Designing a minibinder against a Bacillus Knr4/Smi1-like protein

The target is a Knr4/Smi1-like domain-containing protein from Bacillus, with the sequence: MQNIIIKKLEPVYGKDKKTVRTGTRVFGNIDKVNWMNVVNPPLSKEEIQVFEDEMETVFPEPYKYLLSLMNGSFLANLVRIAGQPKIGGLSDEEEYFQPFDLYSFQQLYASKKIPDSYFVFADSMDLGTIYAISEENRVLELHLRNKKVLRDLGTMEEWLDLLLEEAIRI

The starting design is a 66-residue helical minibinder: GKLATIADVEKFLKIIGVGDDEAAKIIEKVKPEFDRLAAQVKEPTPAASRRILTKLEEFVIRLLNQ

Predicted complex (target, then binder):
């Protein structure tokens, strides 16, 4: 078990976890279907290349780093990170845990107020924010409605560390 | 239930800074969209209610982008 996301969450949540048949790991049960954290299995380098080909684009390195750790997620009961959902062949539970589709994220948040070089990959409805990777590979927090940059959250590693610290504050 | 779902959309509108008058107009458009989504649900489970809320939030985002 070498994934830094799982290594951070697993000790804190103990037995309050499960693994879905698709490999999705969930931590911190809220109710029948909702969990504080939903961590989808990582994509291989080859799977990331297929995903880029389907999207007809080259992903920024920080997003590929995320995909190599998890193919989308919901973390700290706050942040939804986009990924590549599996199409077809899923039970209702398996489908429920699929990541929100990256293409759909980018269509939802497409805006003239956001520079073309920004790569939108995550949101938080509870905070009213979206998250984008800048041309300089920084994670920026933007206001969901007016698209103003609220914070520069640093590198992906730095942002992920902050998010995981929030996720383990139970 | 159903009323809690509309109230959750009202809360979302406040979080993202939509004023009361504009929010009221948006809620009037949200109500028929909620009815349309609710009509597609075979069983009213907590998961279905959560999915409807998410779709309504996304609908609101699309309205605000117009």
């Amino acid at each position: 078990m070498q994934n830094i996301i799982i290594k951070k969450l697993e000790p804190v949540y103990g037995k309050d976890k499960k693994t879905v048949r698709t490999g999705t790991r969930v931590f911190g049960n809220i109710d029948k279907v909702n969990w504080m954290n939903v961590v989808n299995p990582p994509l291989s380098k080859e799977e990331i290349q297929v995903f880029e080909d389907e999207m007809e684009t080259v992903f920024p390195e920080p997003y590929k780093y995320l995909l190599s750790l998890m193919n989308g997620s919901f973390l700290a009961n706050l942040v939804r990170i986009a990924g590549q959902p599996k199409i077809g062949g899923l039970s209702d539970e398996e489908e429920y845990f699929q990541p929100f589709d990256l293409y759909s994220f980018q269509q939802l948040y497409a805006s003239k107020k956001i520079p073309d070089s920004y790569f939108v990959f995550a949101d938080s409805m509870d905070l009213g924010t979206i998250y984008a990777i800048s041309e300089e590979n920084r994670v920026l927090e933007l206001h969901l409605r007016n698209k103003k940059v609220l914070r520069d959250l640093g590198t992906m590693e730095e942002w992920l560390d902050l998010l995981l610290e929030e996720a383990i504050r139970i | 239930g159903k009323l809690a779902t509309i109230a959750d959309v009202e809360k979302f509108l406040k979080i993202i800074g939509v004023g009361d008058d504009e929010a009221a107009k948006i809620i009037e458009k949200v109500k028929p969209e909620f009815d349309r989504l609710a009509a597609q649900v075979k069983e009213p489970t907590p998961a279905a209610s959560r999915r409807i809320l998410t779709k309504l939030e996304e609908f609101v985002i699309r309205l605000l982008n117009q």

At the site, binder helix 1 lies against target M125, D126, L127 and L144, beside R145. Binder helices 3 and 4 run from target V33 and Y96 past R80 and F100 to L108 and Y109. All structures and binding effects here are computed, not measured, however plausible they look. Every mutation is in the binder, and each mutant is built on and compared with the incumbent, the best design so far.

E22I with I61N is predicted to make the binder bind much worse. E22 forms a salt bridge with target R145, and I61 rests on target L108, Y109, M125 and L144. The mutant has no reliable docked structure, perhaps because it both removes a charge pair and puts an amide in a hydrophobic patch.

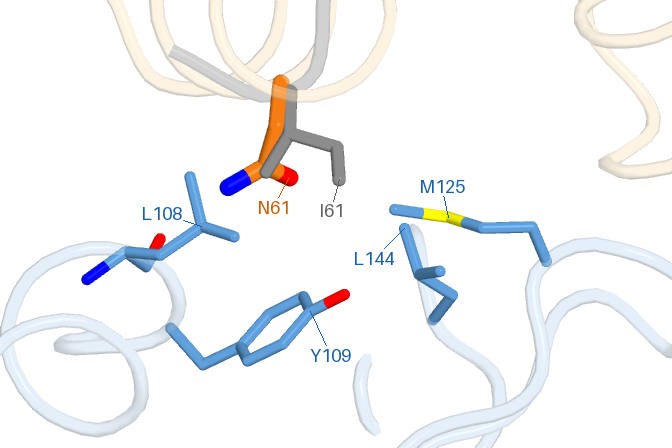
I61N laid onto the earlier pose near target L108, Y109, M125 and L144, with the old side chain gray, the new one orange and the target blue. Here and below, any dashes link polar atoms that lie close in one sampled model; a bond that most other predictions lack is treated as absent in the text.

E58D seems to diminish affinity in the model. Glutamate pairs with target R80 and lies against F100 and L108, whereas aspartate keeps only L108. The charge is unchanged, so the missing methylene probably costs the necessary reach.

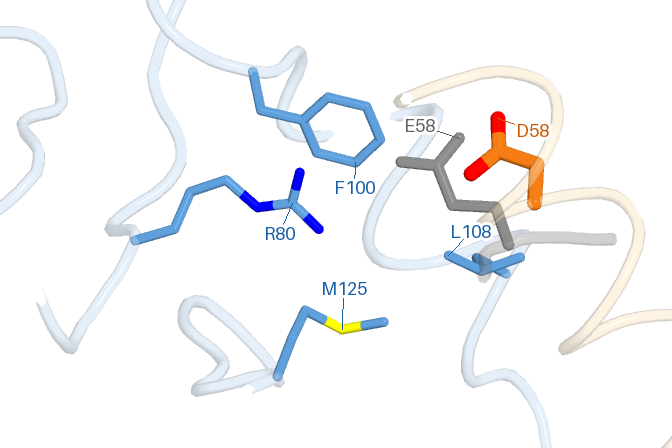
E58D with target R80, F100, L108 and M125.

T54F, in helix 4, is expected to raise affinity. Threonine only grazes target R80, while phenylalanine meets target F100, plausibly adding useful aromatic packing. The binder also shifts on the target. T54F is carried forward.

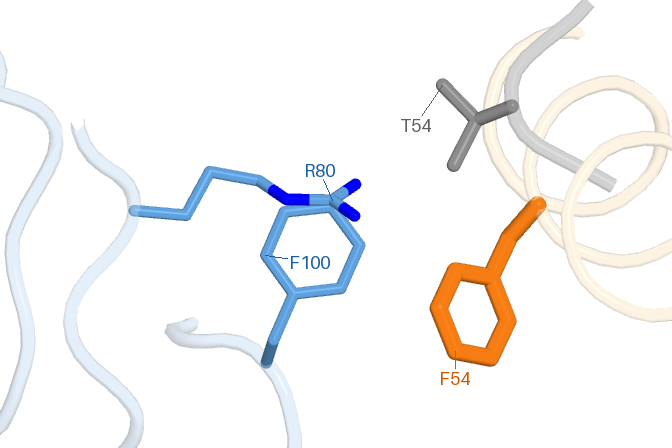
T54F with target R80 and F100.

Against the incumbent, L3I, R51Y and L64G together are predicted to give a poorer binder. L3 loses target M125, R51 its salt bridge to target E95, and L64 its contact with target R145. No replacement finds a steady partner, and glycine may also loosen helix 4.

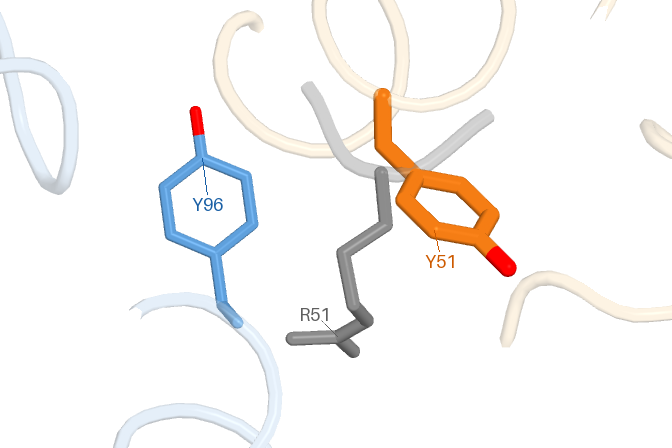
R51Y with target Y96, the old binder laid onto the new pose.

I16R with R51Y makes predicted binding far worse, and no dependable pose emerges. I16 normally nestles against target G128 and R145, so arginine there may face like-charge repulsion. The bridge from R51 to target E95 is sacrificed too, so the blame cannot be assigned.

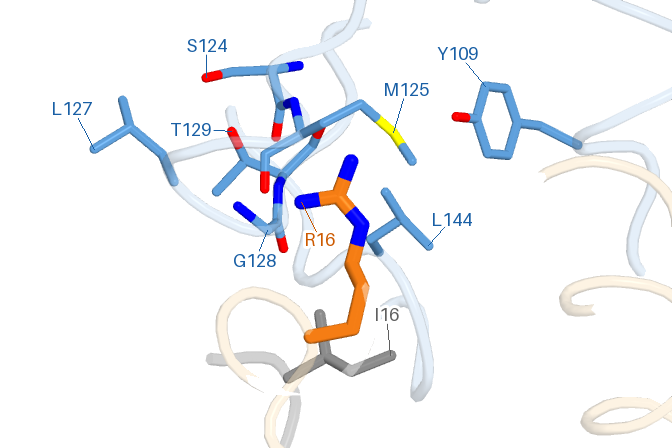
I16R laid onto the earlier pose, near target Y109, M125, L127, G128 and L144.

G1S with F54N seems to leave computed affinity about intact. The backbone hydrogen bond from G1 to target D126 goes, and N54 trades target F100 for a brush with R80. The pose shifts, bringing binder I16 onto target L144 and I61 onto target M125, which may compensate. The incumbent stays.

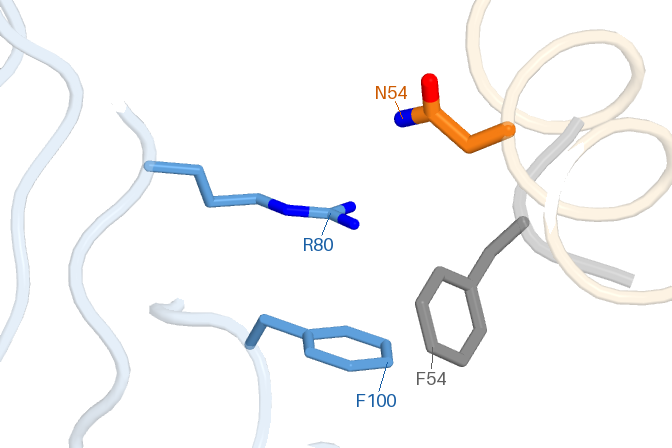
F54N with target R80 and F100.

P46Y with R50K is expected to raise affinity. In helix 3, tyrosine keeps proline's contacts with target V33 and Y96, adds K32 and D92, and bonds to D92 through its backbone. Lysine preserves arginine's hydrogen bonds to the backbone of target Y96 and Q98. The broader tyrosine footprint is the likelier cause, though it is not isolated. Both mutations are kept.

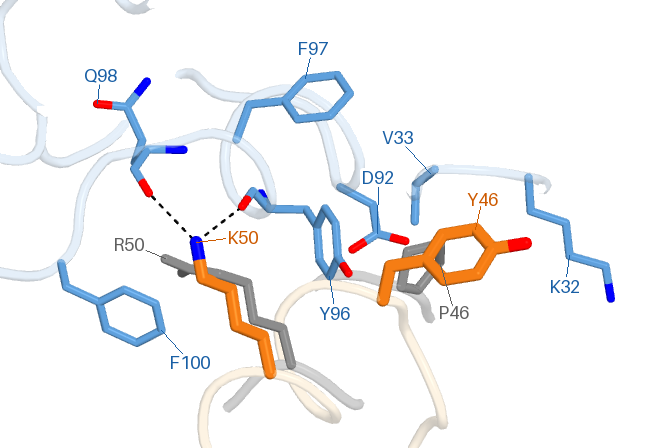
R50K and P46Y with target K32, V33, D92, Y96, Q98 and F100.

G17F with E57D is predicted to leave a much poorer binder than the incumbent. D57 still pairs with target R80 but no longer reaches M125. F17 leans on target R145, while binder V18 and E22 lose their hold on it, suggesting that the ring disrupts this loop's fit.

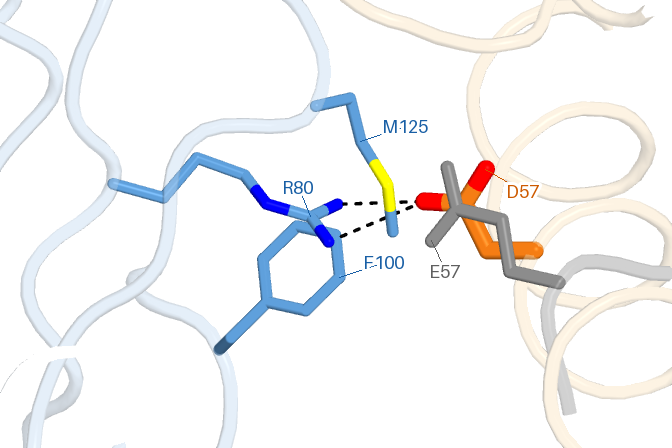
E57D with target R80, F100 and M125.

K50F with I61V makes the modelled binding much worse. Phenylalanine still touches target Y96, but loses F100 and cannot donate lysine's hydrogen bonds to the target backbone. V61 retains target L108 and Y109, so suspicion falls mainly on position 50.

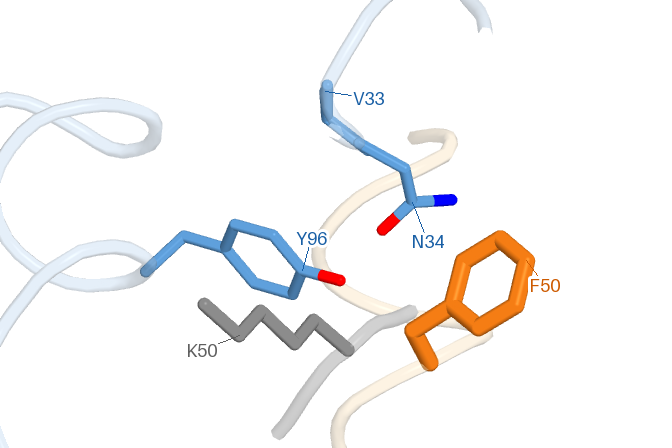
K50F with target V33, N34 and Y96, the old binder laid onto the new pose.

T45R seems to diminish predicted affinity. Threonine sits against target D92, and arginine hardly meets it despite the opposite charge. Neighboring Y46 also loses target K32. In this pose, the longer side chain apparently finds no good partner.

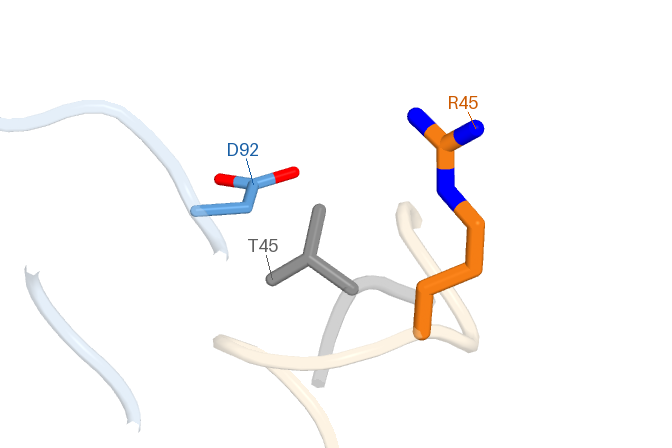
T45R with target D92.

E57Q with I61V is expected to raise affinity. Q57 gives up the salt bridge to target R80, hydrogen-bonds to Y109 and D123, and stays on M125. A neutral amide may sit more comfortably near acidic D123. V61 keeps target L108 and Y109, and the shifted pose restores the bond from binder G17's backbone to target R145. The pair joins the incumbent.

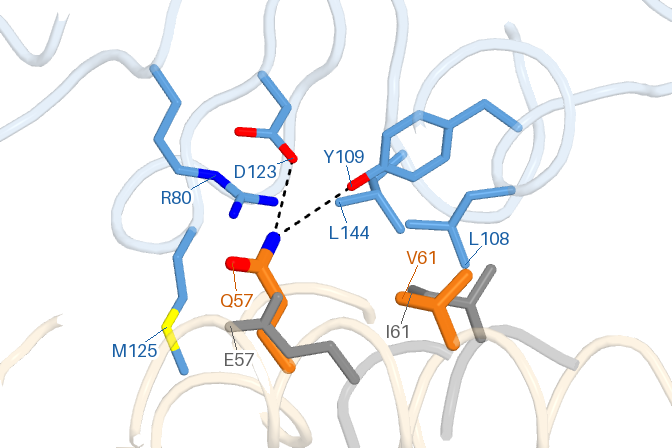
E57Q and I61V with target R80, L108, Y109, D123, M125 and L144.

Against the incumbent, V41L, L53V and F54E are predicted to give a poorer binder. Position 41 has little contact to lose, but V53 falls away from target M125. F54 now spans target F74, R80 and F100, whereas glutamate keeps only F100 and forms no bridge with R80. Lost packing is a reasonable explanation.

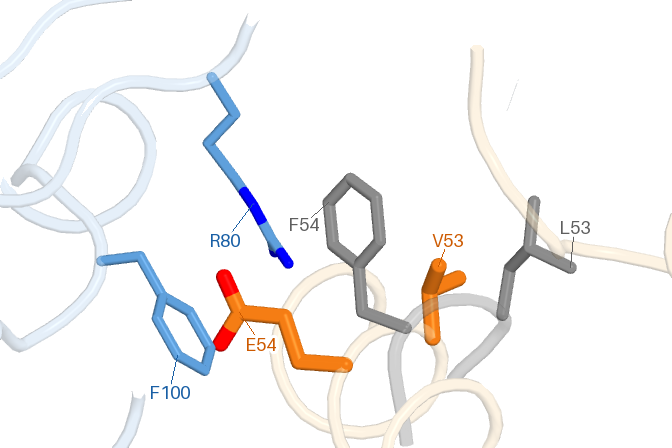
F54E and L53V with target R80 and F100, the old binder laid onto the new pose.

I15L with F54L is modelled to bind far worse. L15 retains target D126 and L127 and adds G128. L54 merely skims target R80 and M125, abandoning F74 and F100 as the pose moves. Leucine may be a poor stand-in for the flat ring, though neither mutation is tested alone.

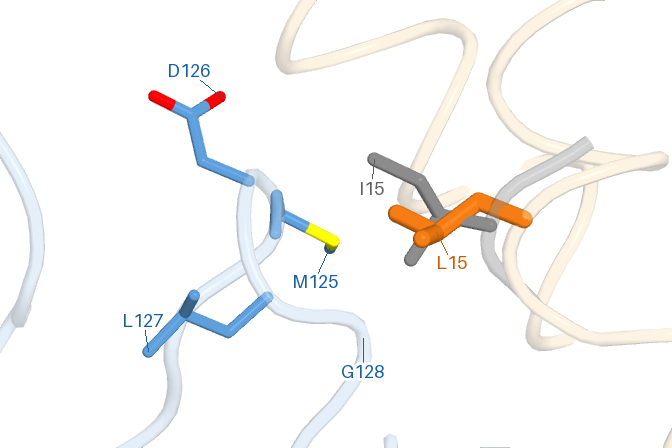
I15L with target M125, D126, L127 and G128.

F12P with K55T seems to diminish computed affinity sharply. P12 keeps target M125 but loses L144, and proline probably distorts helix 1. Threonine also removes the salt bridge between K55 and target E95.

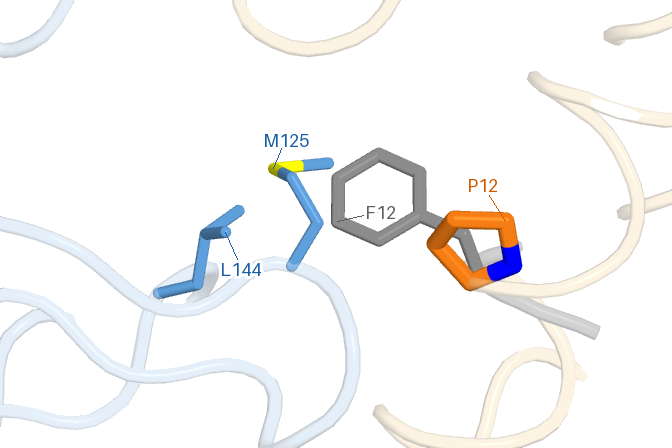
F12P with target M125 and L144.

I15T is expected to leave affinity essentially intact. Isoleucine's packing against target D126 and L127 gives way to glancing contacts, suggesting that it contributes little. The incumbent retains I15.

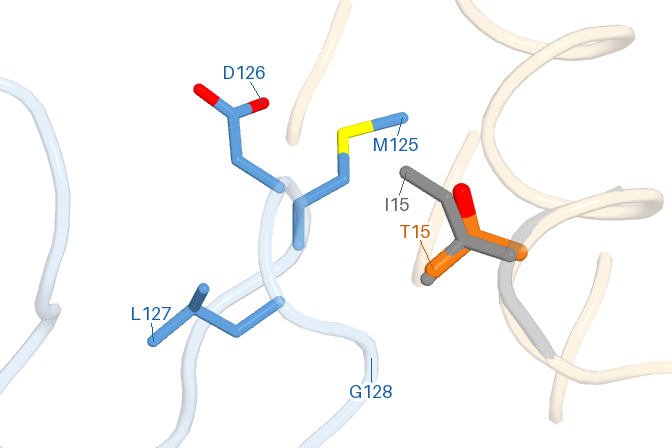
I15T with target M125, D126, L127 and G128.

Against the incumbent, T45R, A47L and Q57M are predicted to give a better binder. R45 now rests on target V33, while position 47 has no steady contact before or after. M57 drops the hydrogen bonds to target Y109 and D123 but stays on M125, which binder F54 now also reaches. A more continuous hydrophobic surface may help, although no mutation earns sole credit. All three are kept, including T45R, which alone was unfavorable in an earlier pose.

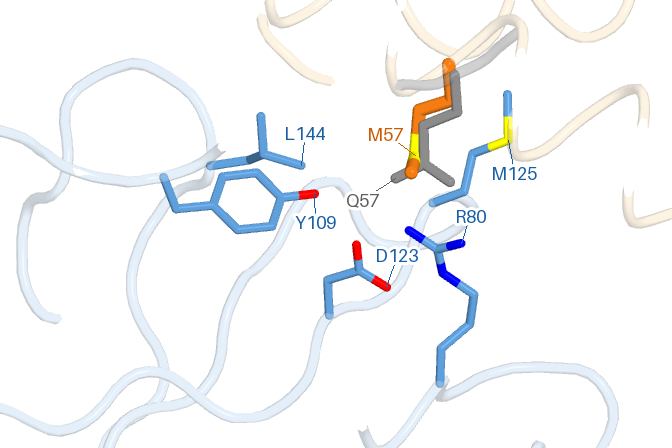
Q57M with target R80, Y109, D123, M125 and L144.

D8Y with E43D leaves predicted binding about the same. Y8 gains packing on target M125 and D126 and a hydrogen bond to D126, while D43 eases away from the like charge of target D92. Binder I16, R45 and L53 lose contacts, possibly cancelling the benefit. Neither mutation is kept.

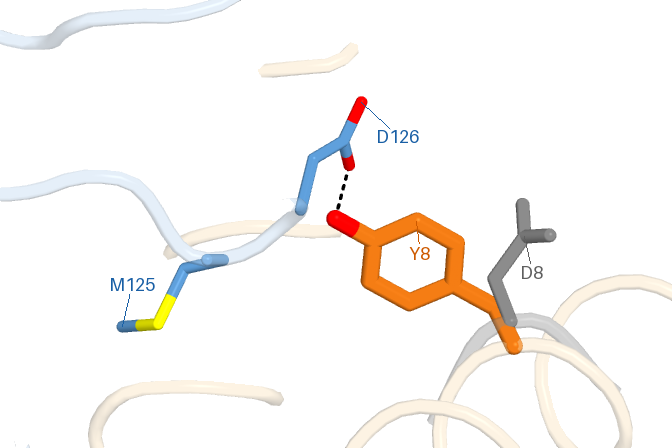
D8Y with target M125 and D126.

V41Y with F54A seems to diminish affinity greatly in the model. Y41 has no steady partner, and V41 had only brushed target Y96. Alanine keeps target F100 but gives up F74, R80 and M125, probably leaving a gap in the interface.

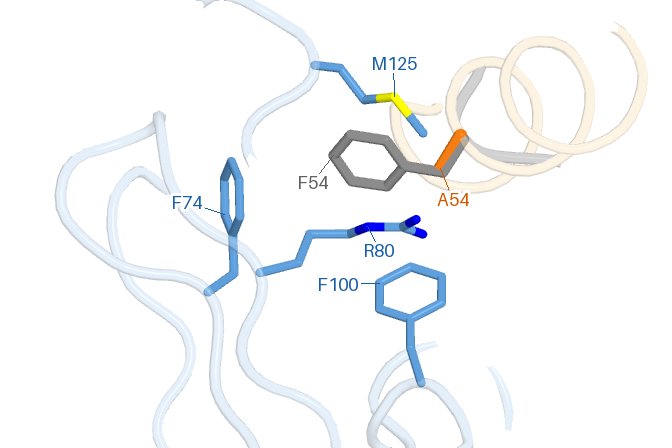
F54A with target F74, R80, F100 and M125.

The best design carries T45R, P46Y, A47L, R50K, T54F, E57M and I61V. It has a confidently modelled interface and is predicted to bind far better than the start: GKLATIADVEKFLKIIGVGDDEAAKIIEKVKPEFDRLAAQVKEPRYLASKRILFKLMEFVVRLLNQ

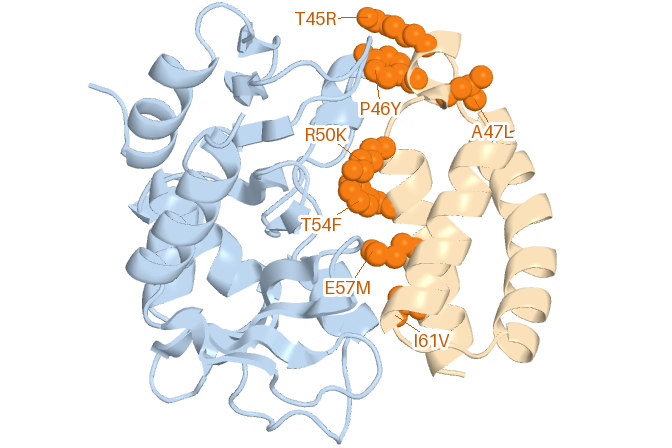
The final complex, with the target pale blue, the binder pale orange and side chains that differ from the start as orange spheres.

The predictions favor a hydrophobic core with polar anchors around it. Binder F54 covers target F74, R80, F100 and M125. Its ring looks preferable, although asparagine, paired with G1S, was tolerated early on. Binder F12, I16, L53 and M57 cover the region around target M125 and L144, and valine or isoleucine at 61 suits target L108 and Y109. Tyrosine at 46 suits target V33 and Y96.

Among polar positions, the predictions favor glutamate at 58 for reaching target R80, and keeping binder G17 and E22 beside target R145. Positions 50 and 51 appear to want long hydrogen-bond donors: in the final pose, K50 bonds to target N77 and R51 to the backbone of target Y96 and Q98. Position 15 tolerates threonine.

The models argue against shortening E58. With less certainty, since these mutations came in combinations, they also disfavor aromatics at 17, 50 or 51, arginine at 16, proline at 12, asparagine at 61, and alanine, leucine or glutamate at 54.